The target is a thioredoxin from Raineyella, possibly one domain of a larger protein, and the binder is a 114-residue nanobody.

Target sequence: MENPTLDAVTDTTFAERVLAAEVPVLVDYWATWCSPCRQLDPILEELAVRYRDRVRFLRLDTDANAVTPDAQRVRGVPTVQIFVAGQEVRRFQGAKTKRELQDAVESVLA

Starting design: DVQLQESGGGLVQAGGSLRLSCAASGSILSFQVLGWWRQAPGKEREFVARILERVDIKLADSVKGRFTISIDSAENTLALQMNRLKPEDTAVYYCFAADLLAYWGQGTQVTVSS

A model of the two together, with the target as the first chain:
Amino acid sequence: MENPTLDAVTDTTFAERVLAAEVPVLVDYWATWCSPCRQLDPILEELAVRYRDRVRFLRLDTDANAVTPDAQRVRGVPTVQIFVAGQEVRRFQGAKTKRELQDAVESVLA
Amino acid sequence: DVQLQESGGGLVQAGGSLRLSCAASGSILSFQVLGWWRQAPGKEREFVARILERVDIKLADSVKGRFTISIDSAENTLALQMNRLKPEDTAVYYCFAADLLAYWGQGTQVTVSS
């Protein structure tokens, strides 16, 4: 499995890469001090490969990007959002299993 | 806060044209992304066209050469000129604006008869 680091999204790219995306988008809110975020990393990287070209997987560093988490009412990390056509359709706080995350992704694919 | 209102939809014969407009309650130039999506009955909402940063235009492959997206800053509206319409263009068309949050209009029906 090729396991690249997920692409980053920032306060200045969120509108284009998340809200205006042509495909569903999963956003992973994380921070370097967040130990449970590390548990999600390999799961999200595997899913990003599996759903390549069908779902965009992005991560947002909440220490470096304060505006988007506040606007999106993200209160802690890890938090995962899934957007479809600019609307949040799923939100998860805390570490989730691969099955839970994959089921959520499958639920937004037609 | 932000309200978007589409107008210009209606019934048109195949080969015809329509111009959609979207009025915003605030300055339309303040949004990073402006665009149009559409949804046909029983289908998912799909991308039609968007303008990024007022200059970077992208159109869906299915509408290239037929549709044009533009901003009318004097009227504070986003426009979609639709030419050579086909029955497959029949859908509810939604205006979209985004910065930190996304805003959608209520939609306007476009029906193209053969």
């Amino acid at each position: 499995m090729e396991n690249p680091t997920l692409d980053a999204v920032t306060d200045t790219t969120f509108a284009e890469r998340v809200l205006a995306a042509e495909v569903p988008v999963l956003v992973d809110y994380w921070a370097t001090w967040c130990s449970p975020c590390r548990q999600l990393d390999p799961i999200l990287e595997e899913l990003a490969v599996r759903y390549r070209d069908r779902v965009r997987f992005l991560r947002l560093d909440t220490d470096a990007n304060a505006v988007t988490p506040d606007a999106q009412r993200v209160r802690g990390v890890p938090t995962v959002q899934i957007f479809v056509a600019g609307q949040e359709v799923r939100r998860f706080q805390g570490a989730k299993t691969k099955r839970e995350l994959q089921d959520a992704v499958e639920s937004v694919l037609a | 806060d932000v309200q978007l209102q589409e107008s210009g939809g209606g019934l048109v014969q195949a080969g015809g044209s329509l111009r959609l407009s979207c009025a915003a309650s605030g300055s339309i130039l303040s949004f990073q992304v402006l665009g149009w999506w559409r949804q046909a009955p029983g289908k998912e909402r799909e991308f039609v066209a968007r303008i990024l940063e007022r200059v970077d235009i992208k159109l869906a492959d299915s509408v290239k050469g037929r549709f044009t997206i533009s901003i009318d800053s004097a009227e504070n509206t986003l426009a979609l000129q639709m030419n050579r319409l086909k029955p497959e263009d029949t859908a509810v068309y939604y205006c979209f604006a985004a910065d930190l949050l996304a805003y959608w209009g209520q939609g306007t029906q476009v029906t193209v008869s053969s």

Numbering is sequential along each chain, with no antibody scheme. All structures are predicted, and every outcome comes from comparing computed interfaces, with nothing measured. Each round makes substitutions in the best design so far, called the parent.

The starting design sits over a short target helix that includes A15, E16, L19 and A20. In CDR1, Q32 hydrogen-bonds to the target's T12 backbone and rests on A15, while V33 covers A15 and A20. In CDR2, L52 lies against the target's E16 and K58 forms a salt bridge with E22.

In CDR3, F96, A98 and A102 surround the target's L19, with F96 also reaching A20 and A102 reaching G86. The binder's L100 meets V67 on a second target helix and makes a backbone hydrogen bond to Q72. Framework residues W37, F47 and W104 contact the target's A20, E22 and A85, respectively.

## Round 1

With Q32F, L52Y and K58N, the nanobody is expected to be a weaker binder. It has no reliable placement, so the new contacts are unknown. Phenylalanine lacks glutamine's hydrogen-bonding group, tyrosine adds bulk beside the target's E16, and asparagine cannot form a salt bridge with E22. Any of these could contribute.

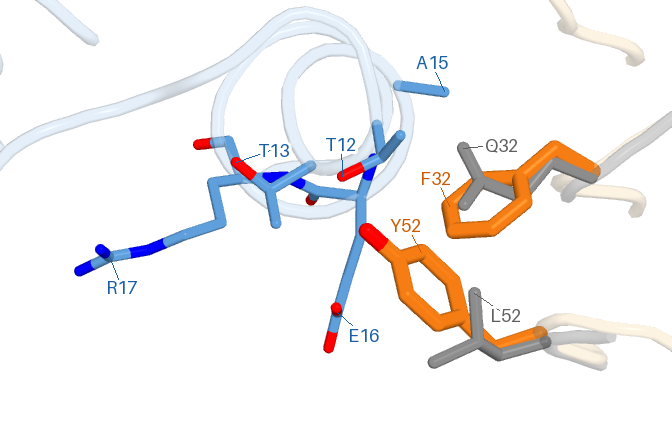
Q32F and L52Y overlaid on the parent's pose near target T12, A15 and E16, with old side chains gray, new ones orange and target residues blue. Only one of the repeated predictions is pictured each time, with dashes for its possible hydrogen bonds; the discussion ignores those that don't recur across predictions.

## Round 2

Q32D, L100I and L101I also give a weaker predicted binder, with an uncertain pose. Aspartate brings negative charge near the target's acidic D11 and E16. Isoleucine branches closer to the backbone than leucine, which might disturb the fit of CDR3 against the target's V67 and Q72.

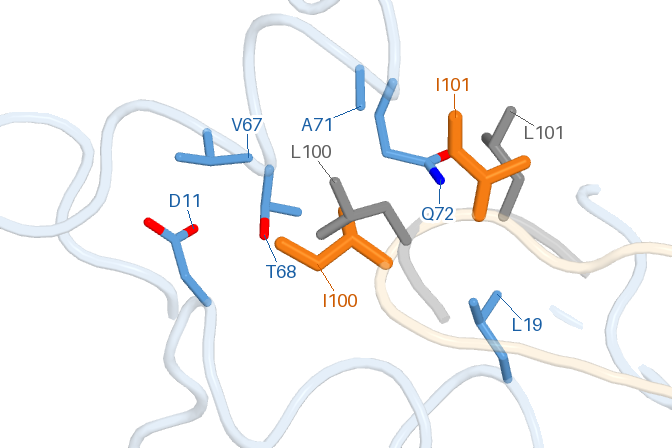
L100I and L101I beside target V67, A71 and Q72.

## Round 3

The combination R50W, D99L, L100N and L101V is expected to bind more weakly. Three of these positions only graze the target in the parent, whereas L100 has a nonpolar contact with the target's V67 that asparagine may serve poorly. Without a dependable pose, this remains conjecture.

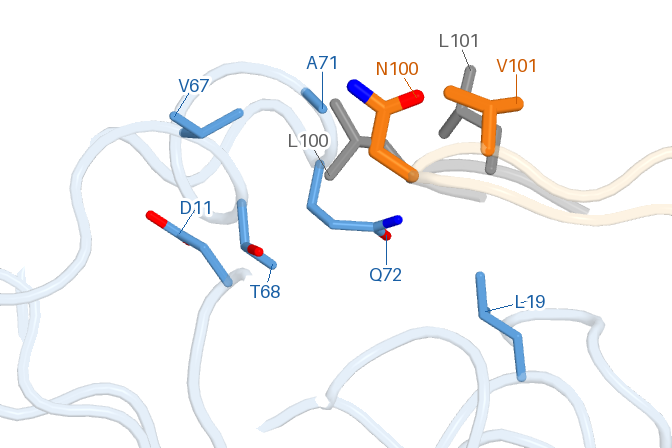
L100N and L101V overlaid on the parent's pose near target V67, A71 and Q72.

## Round 4

D99K alone leaves predicted binding about the same, and the parent stays. Both side chains merely brush the target's A15 and L19. Since reversing the charge matters so little, this CDR3 position seems to lack a close charged partner.

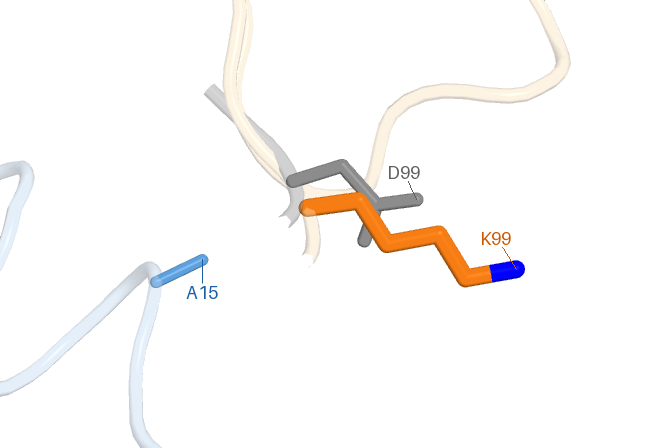
D99K beside target A15.

## Round 5

L52I, F96Y and D99N yield what is expected to be a weaker binder, and its position on the target is unresolved. The binder's F96 normally covers the target's L19 and A20. Tyrosine's hydroxyl may be hard to accommodate on that nonpolar patch, although its effect is not isolated here.

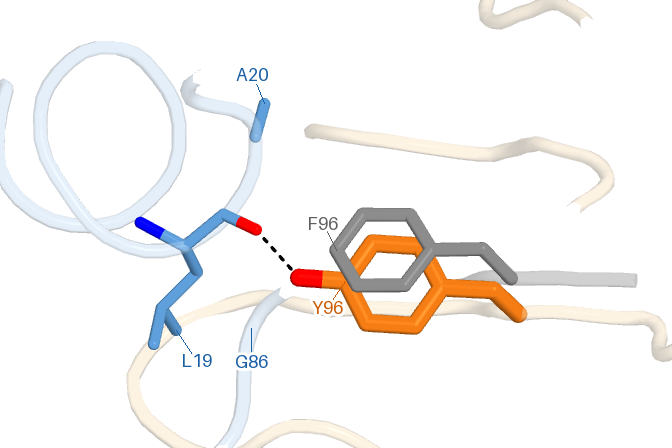
F96Y beside target L19, A20 and G86.

## Round 6

L100W is expected to make a stronger binder and becomes the parent. Tryptophan keeps leucine's contact with the target's V67 and the backbone hydrogen bond to Q72. It also spreads onto D11 and T68 and hydrogen-bonds to the D11 backbone.

A broad ring with an NH donor appears to suit this partly polar site. Elsewhere, the binder's V33 gains contact with the target's E16, while framework W104 leaves A85.

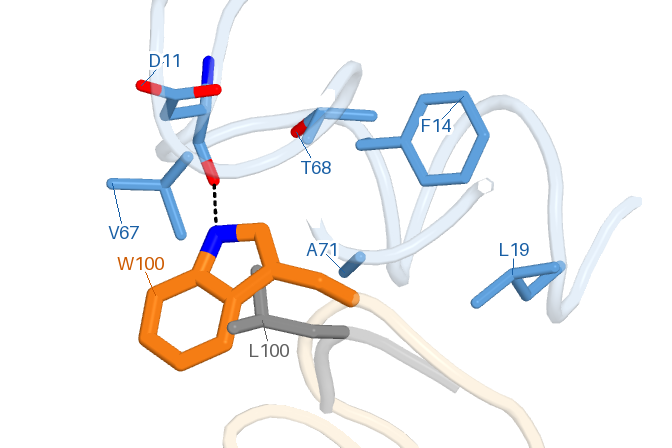
L100W among target D11, V67, T68 and A71.

## Round 7

After F96I, A98L and A102L, the design is expected to be a much weaker binder and cannot be placed with confidence. All three positions contact the target's L19 in the parent. Removing the aromatic ring while enlarging both alanines probably spoils the fit around that leucine, even though everything stays hydrophobic.

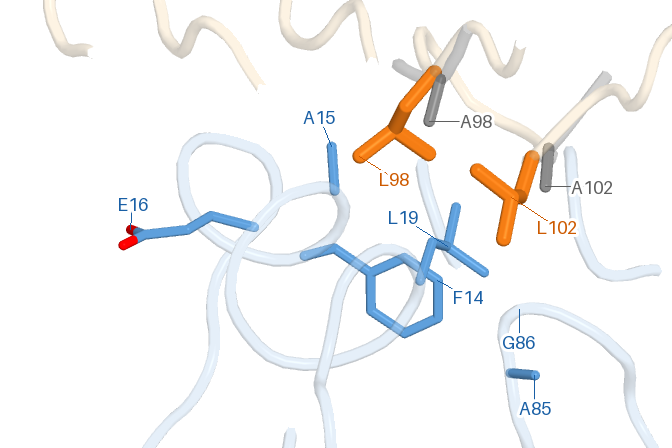
A98L and A102L overlaid on the parent's pose around target A15, L19 and G86.

## Round 8

Predicted binding falls sharply with Q32L, F96V, L101I and A102M. No trustworthy pose emerges. Around the target's L19, valine offers less surface than phenylalanine, and methionine needs more room than alanine. The parent's Q32 contact with target A15 and L101 contact with A71 may also suffer.

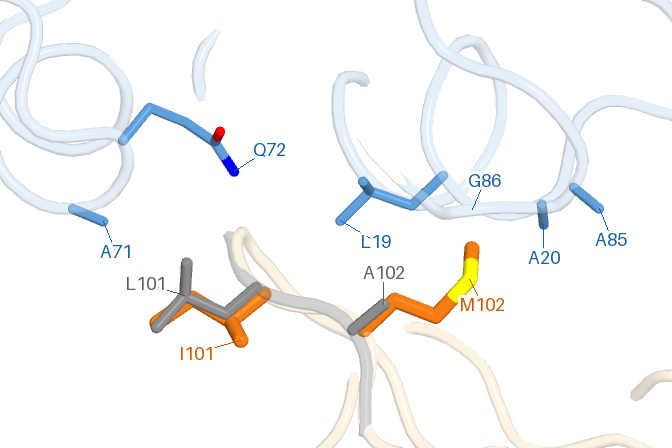
A102M and L101I overlaid on the parent's pose near target L19, A71 and G86.

## Round 9

Q32K, K58R and W100L together produce a weaker predicted binder, with no settled placement. Returning to leucine removes the ring that reaches the target's D11, a plausible cost given round 6. The effects of lysine near the target's A15 and arginine near E22 cannot be read separately.

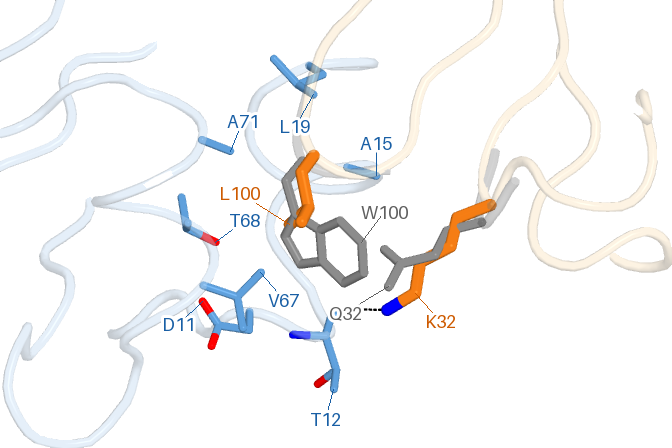
W100L and Q32K near target D11, T12, A15 and V67.

## Round 10

A much weaker binder is expected from V33F, L52M, F96W and A102P. The pose is unreliable, but crowding is a reasonable guess, since larger rings replace two binder side chains already against the target's A15 to A20 stretch. Proline also constrains the CDR3 backbone beside the target's L19.

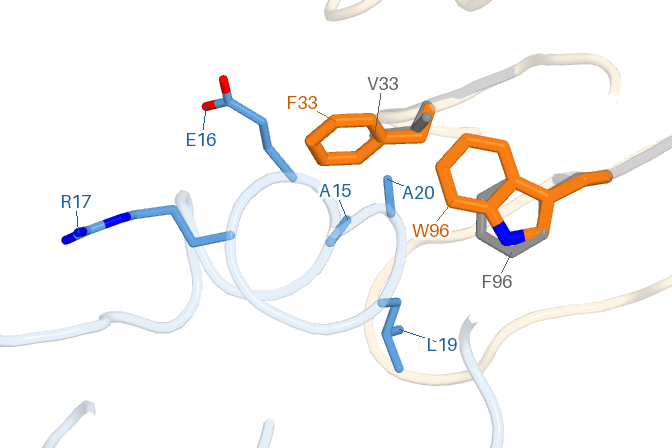
V33F and F96W overlaid on the parent's pose along target A15, E16, L19 and A20.

## Round 11

V33M, L101F and A102V likewise give a far weaker predicted binder, without a credible pose. Each enlarges a side chain already in contact: V33 with the target's A15 and E16, L101 with A71, and A102 with L19. The binder's F96 is unchanged, suggesting that these neighbouring positions have limits of their own.

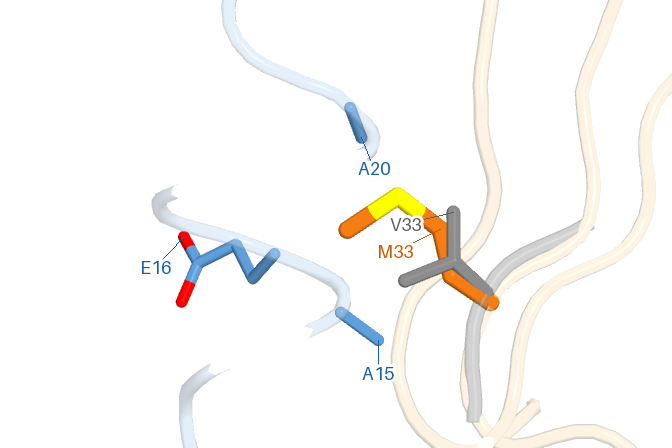
V33M overlaid on the parent's pose near target A15, E16 and A20.

## Round 12

L29S, L52I, D56T and K58R give what is expected to be a stronger binder, and all four carry forward. Isoleucine keeps the contact with the target's E16, and arginine keeps the salt bridge with E22. Binder positions 29 and 56 stay clear of the target.

The unchanged binder residue R50 gains a salt bridge to E22 and a hydrogen bond to the target's A20 backbone, while W37 loses its A20 contact. The new polar contacts may explain the gain, but no single substitution can be credited.

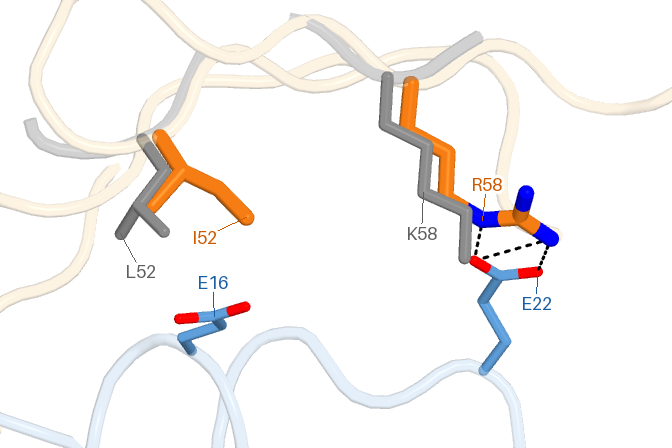
K58R and L52I beside target E22 and E16.

## Round 13

With Q32N, R58K and F96N, the design is expected to be a much weaker binder. The shorter N32 only skims the target's T12 and A15, and N96 gives up phenylalanine's contacts with L19 and A20. Lysine retains the E22 salt bridge, and the binder's D99 gains a backbone hydrogen bond to A15. Lost nonpolar contact is the likeliest cost.

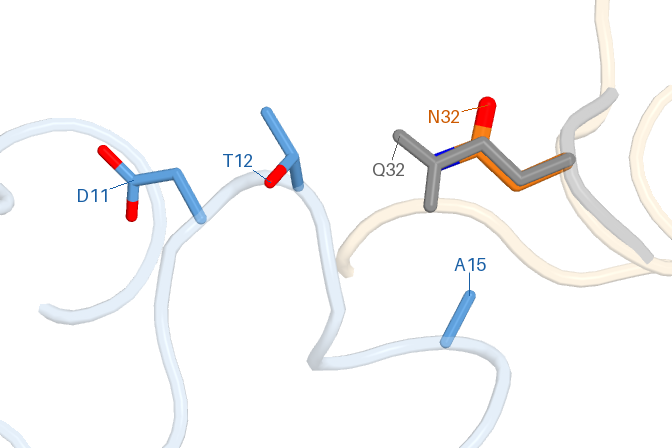
Q32N beside target D11, T12 and A15.

## Round 14

I28L, Q32K and R54G make a stronger predicted binder, which takes over as parent. Lysine preserves glutamine's contact with the target's A15 and adds a hydrogen bond to the T12 backbone, which this round's parent lacks. Its length and positive charge plausibly suit this acidic neighbourhood. Binder positions 28 and 54 have no lasting target contact before or after, though they might influence loop shape.

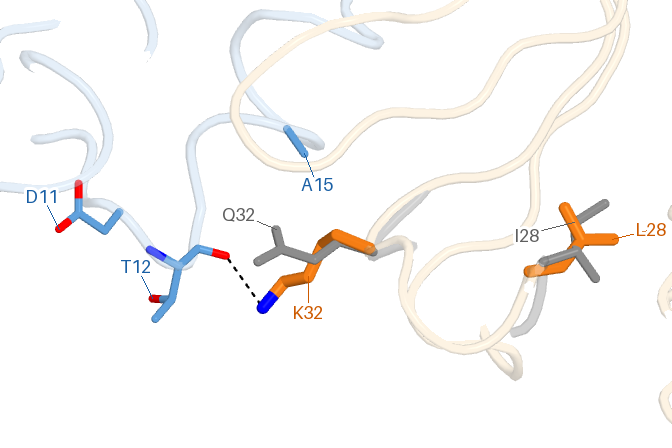
Q32K and I28L, shown with target D11, T12 and A15.

## Round 15

The variant carrying V33T, F96W, W100R and A102V is expected to be a far weaker binder. Its placement is doubtful. Threonine adds polarity against the target's A15 and A20, tryptophan and valine add bulk around L19, and arginine replaces the ring spanning D11, V67 and T68. Their costs cannot be separated.

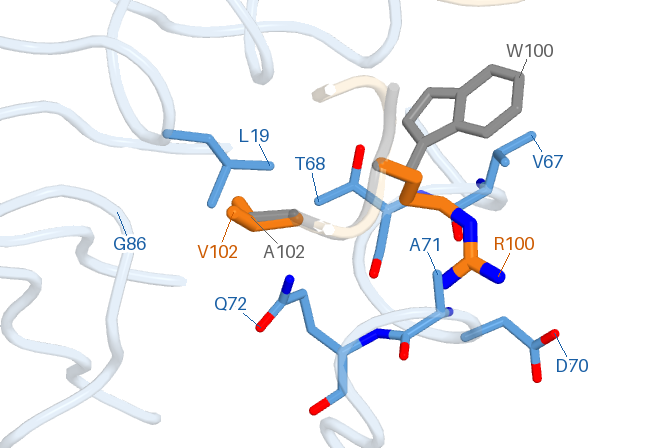
W100R and A102V overlaid on the parent's pose near target L19, V67, T68 and Q72.

## Round 16

R58K, D99N and W100L weaken predicted binding. Lysine keeps arginine's contacts with the target's E22, and N99 remains marginal. Leucine contacts the target's V67, T68 and A71 and keeps the backbone bond to Q72, but loses both interactions with D11. That loss is the likeliest explanation, in line with round 6.

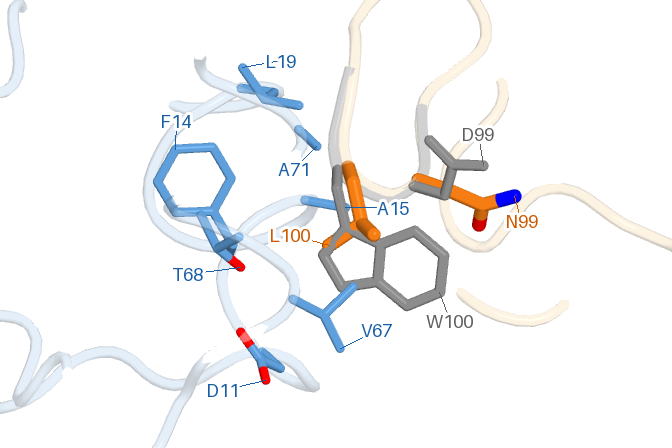
W100L and D99N near target D11, A15, V67 and T68.

## Round 17

R58N, D99M and W100H are expected to make a stronger binder, and all three are kept. Histidine retains contact with the target's D11, V67 and T68 and the backbone bond to Q72, while hydrogen-bonding to T68 in place of D11. M99 gains a backbone-to-backbone hydrogen bond with the target's A15.

The binder's K32 now lies against the target's E16 and forms a salt bridge with it, as I52 loses that contact. N58 gives up E22, though R50 still pairs with it. The gains apparently outweigh the losses, but each substitution's share is unknown.

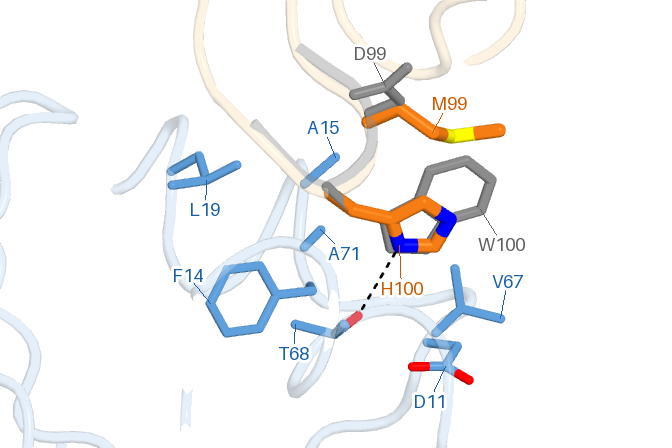
W100H and D99M near target D11, A15, V67 and T68.

## The resulting design

The round 17 design is the best overall. It has a confidently predicted interface and is expected to be a much stronger binder than the start. It carries I28L, L29S, Q32K, L52I, R54G, D56T, K58N, D99M and L100H.

Final design: DVQLQESGGGLVQAGGSLRLSCAASGSLSSFKVLGWWRQAPGKEREFVARIIEGVTINLADSVKGRFTISIDSAENTLALQMNRLKPEDTAVYYCFAAMHLAYWGQGTQVTVSS

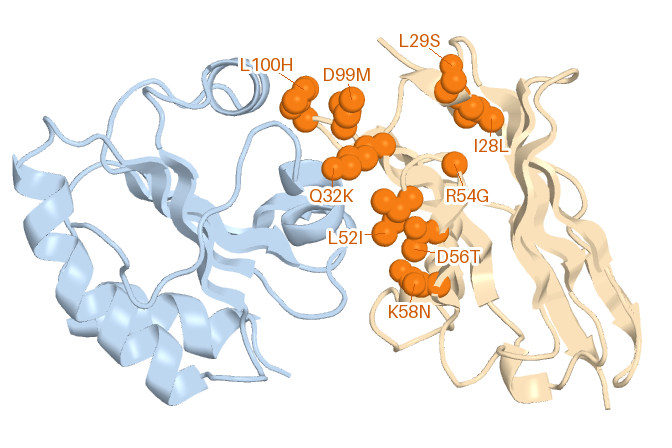
The whole final complex, with the target pale blue, the binder pale orange and side chains that differ from the start as orange spheres.

## What this target wants

The predictions favor a close nonpolar fit over the target's A15, L19 and A20, supplied by the binder's V33, F96, A98 and A102 and supported by W37. Every variant altering V33, F96, A98 or A102 is predicted to bind more weakly, though always with other substitutions present.

At binder position 100, they favor a ring that can hydrogen-bond while spanning the target's D11, V67 and T68. Tryptophan has the only isolated gain, and histidine fills the same role in the best design.

Around the edge, they favor long, positive side chains: the binder's K32 for the target's T12 backbone and E16, and R50 for the A20 backbone and E22. With R50 engaged, a charge at position 58 appears dispensable. Position 99 tolerates varied side chains and contributes through its backbone.

The changes to avoid, on these predictions, are adding bulk at 33, 98 or 102, replacing F96, and giving up the reach from position 100 to the target's D11.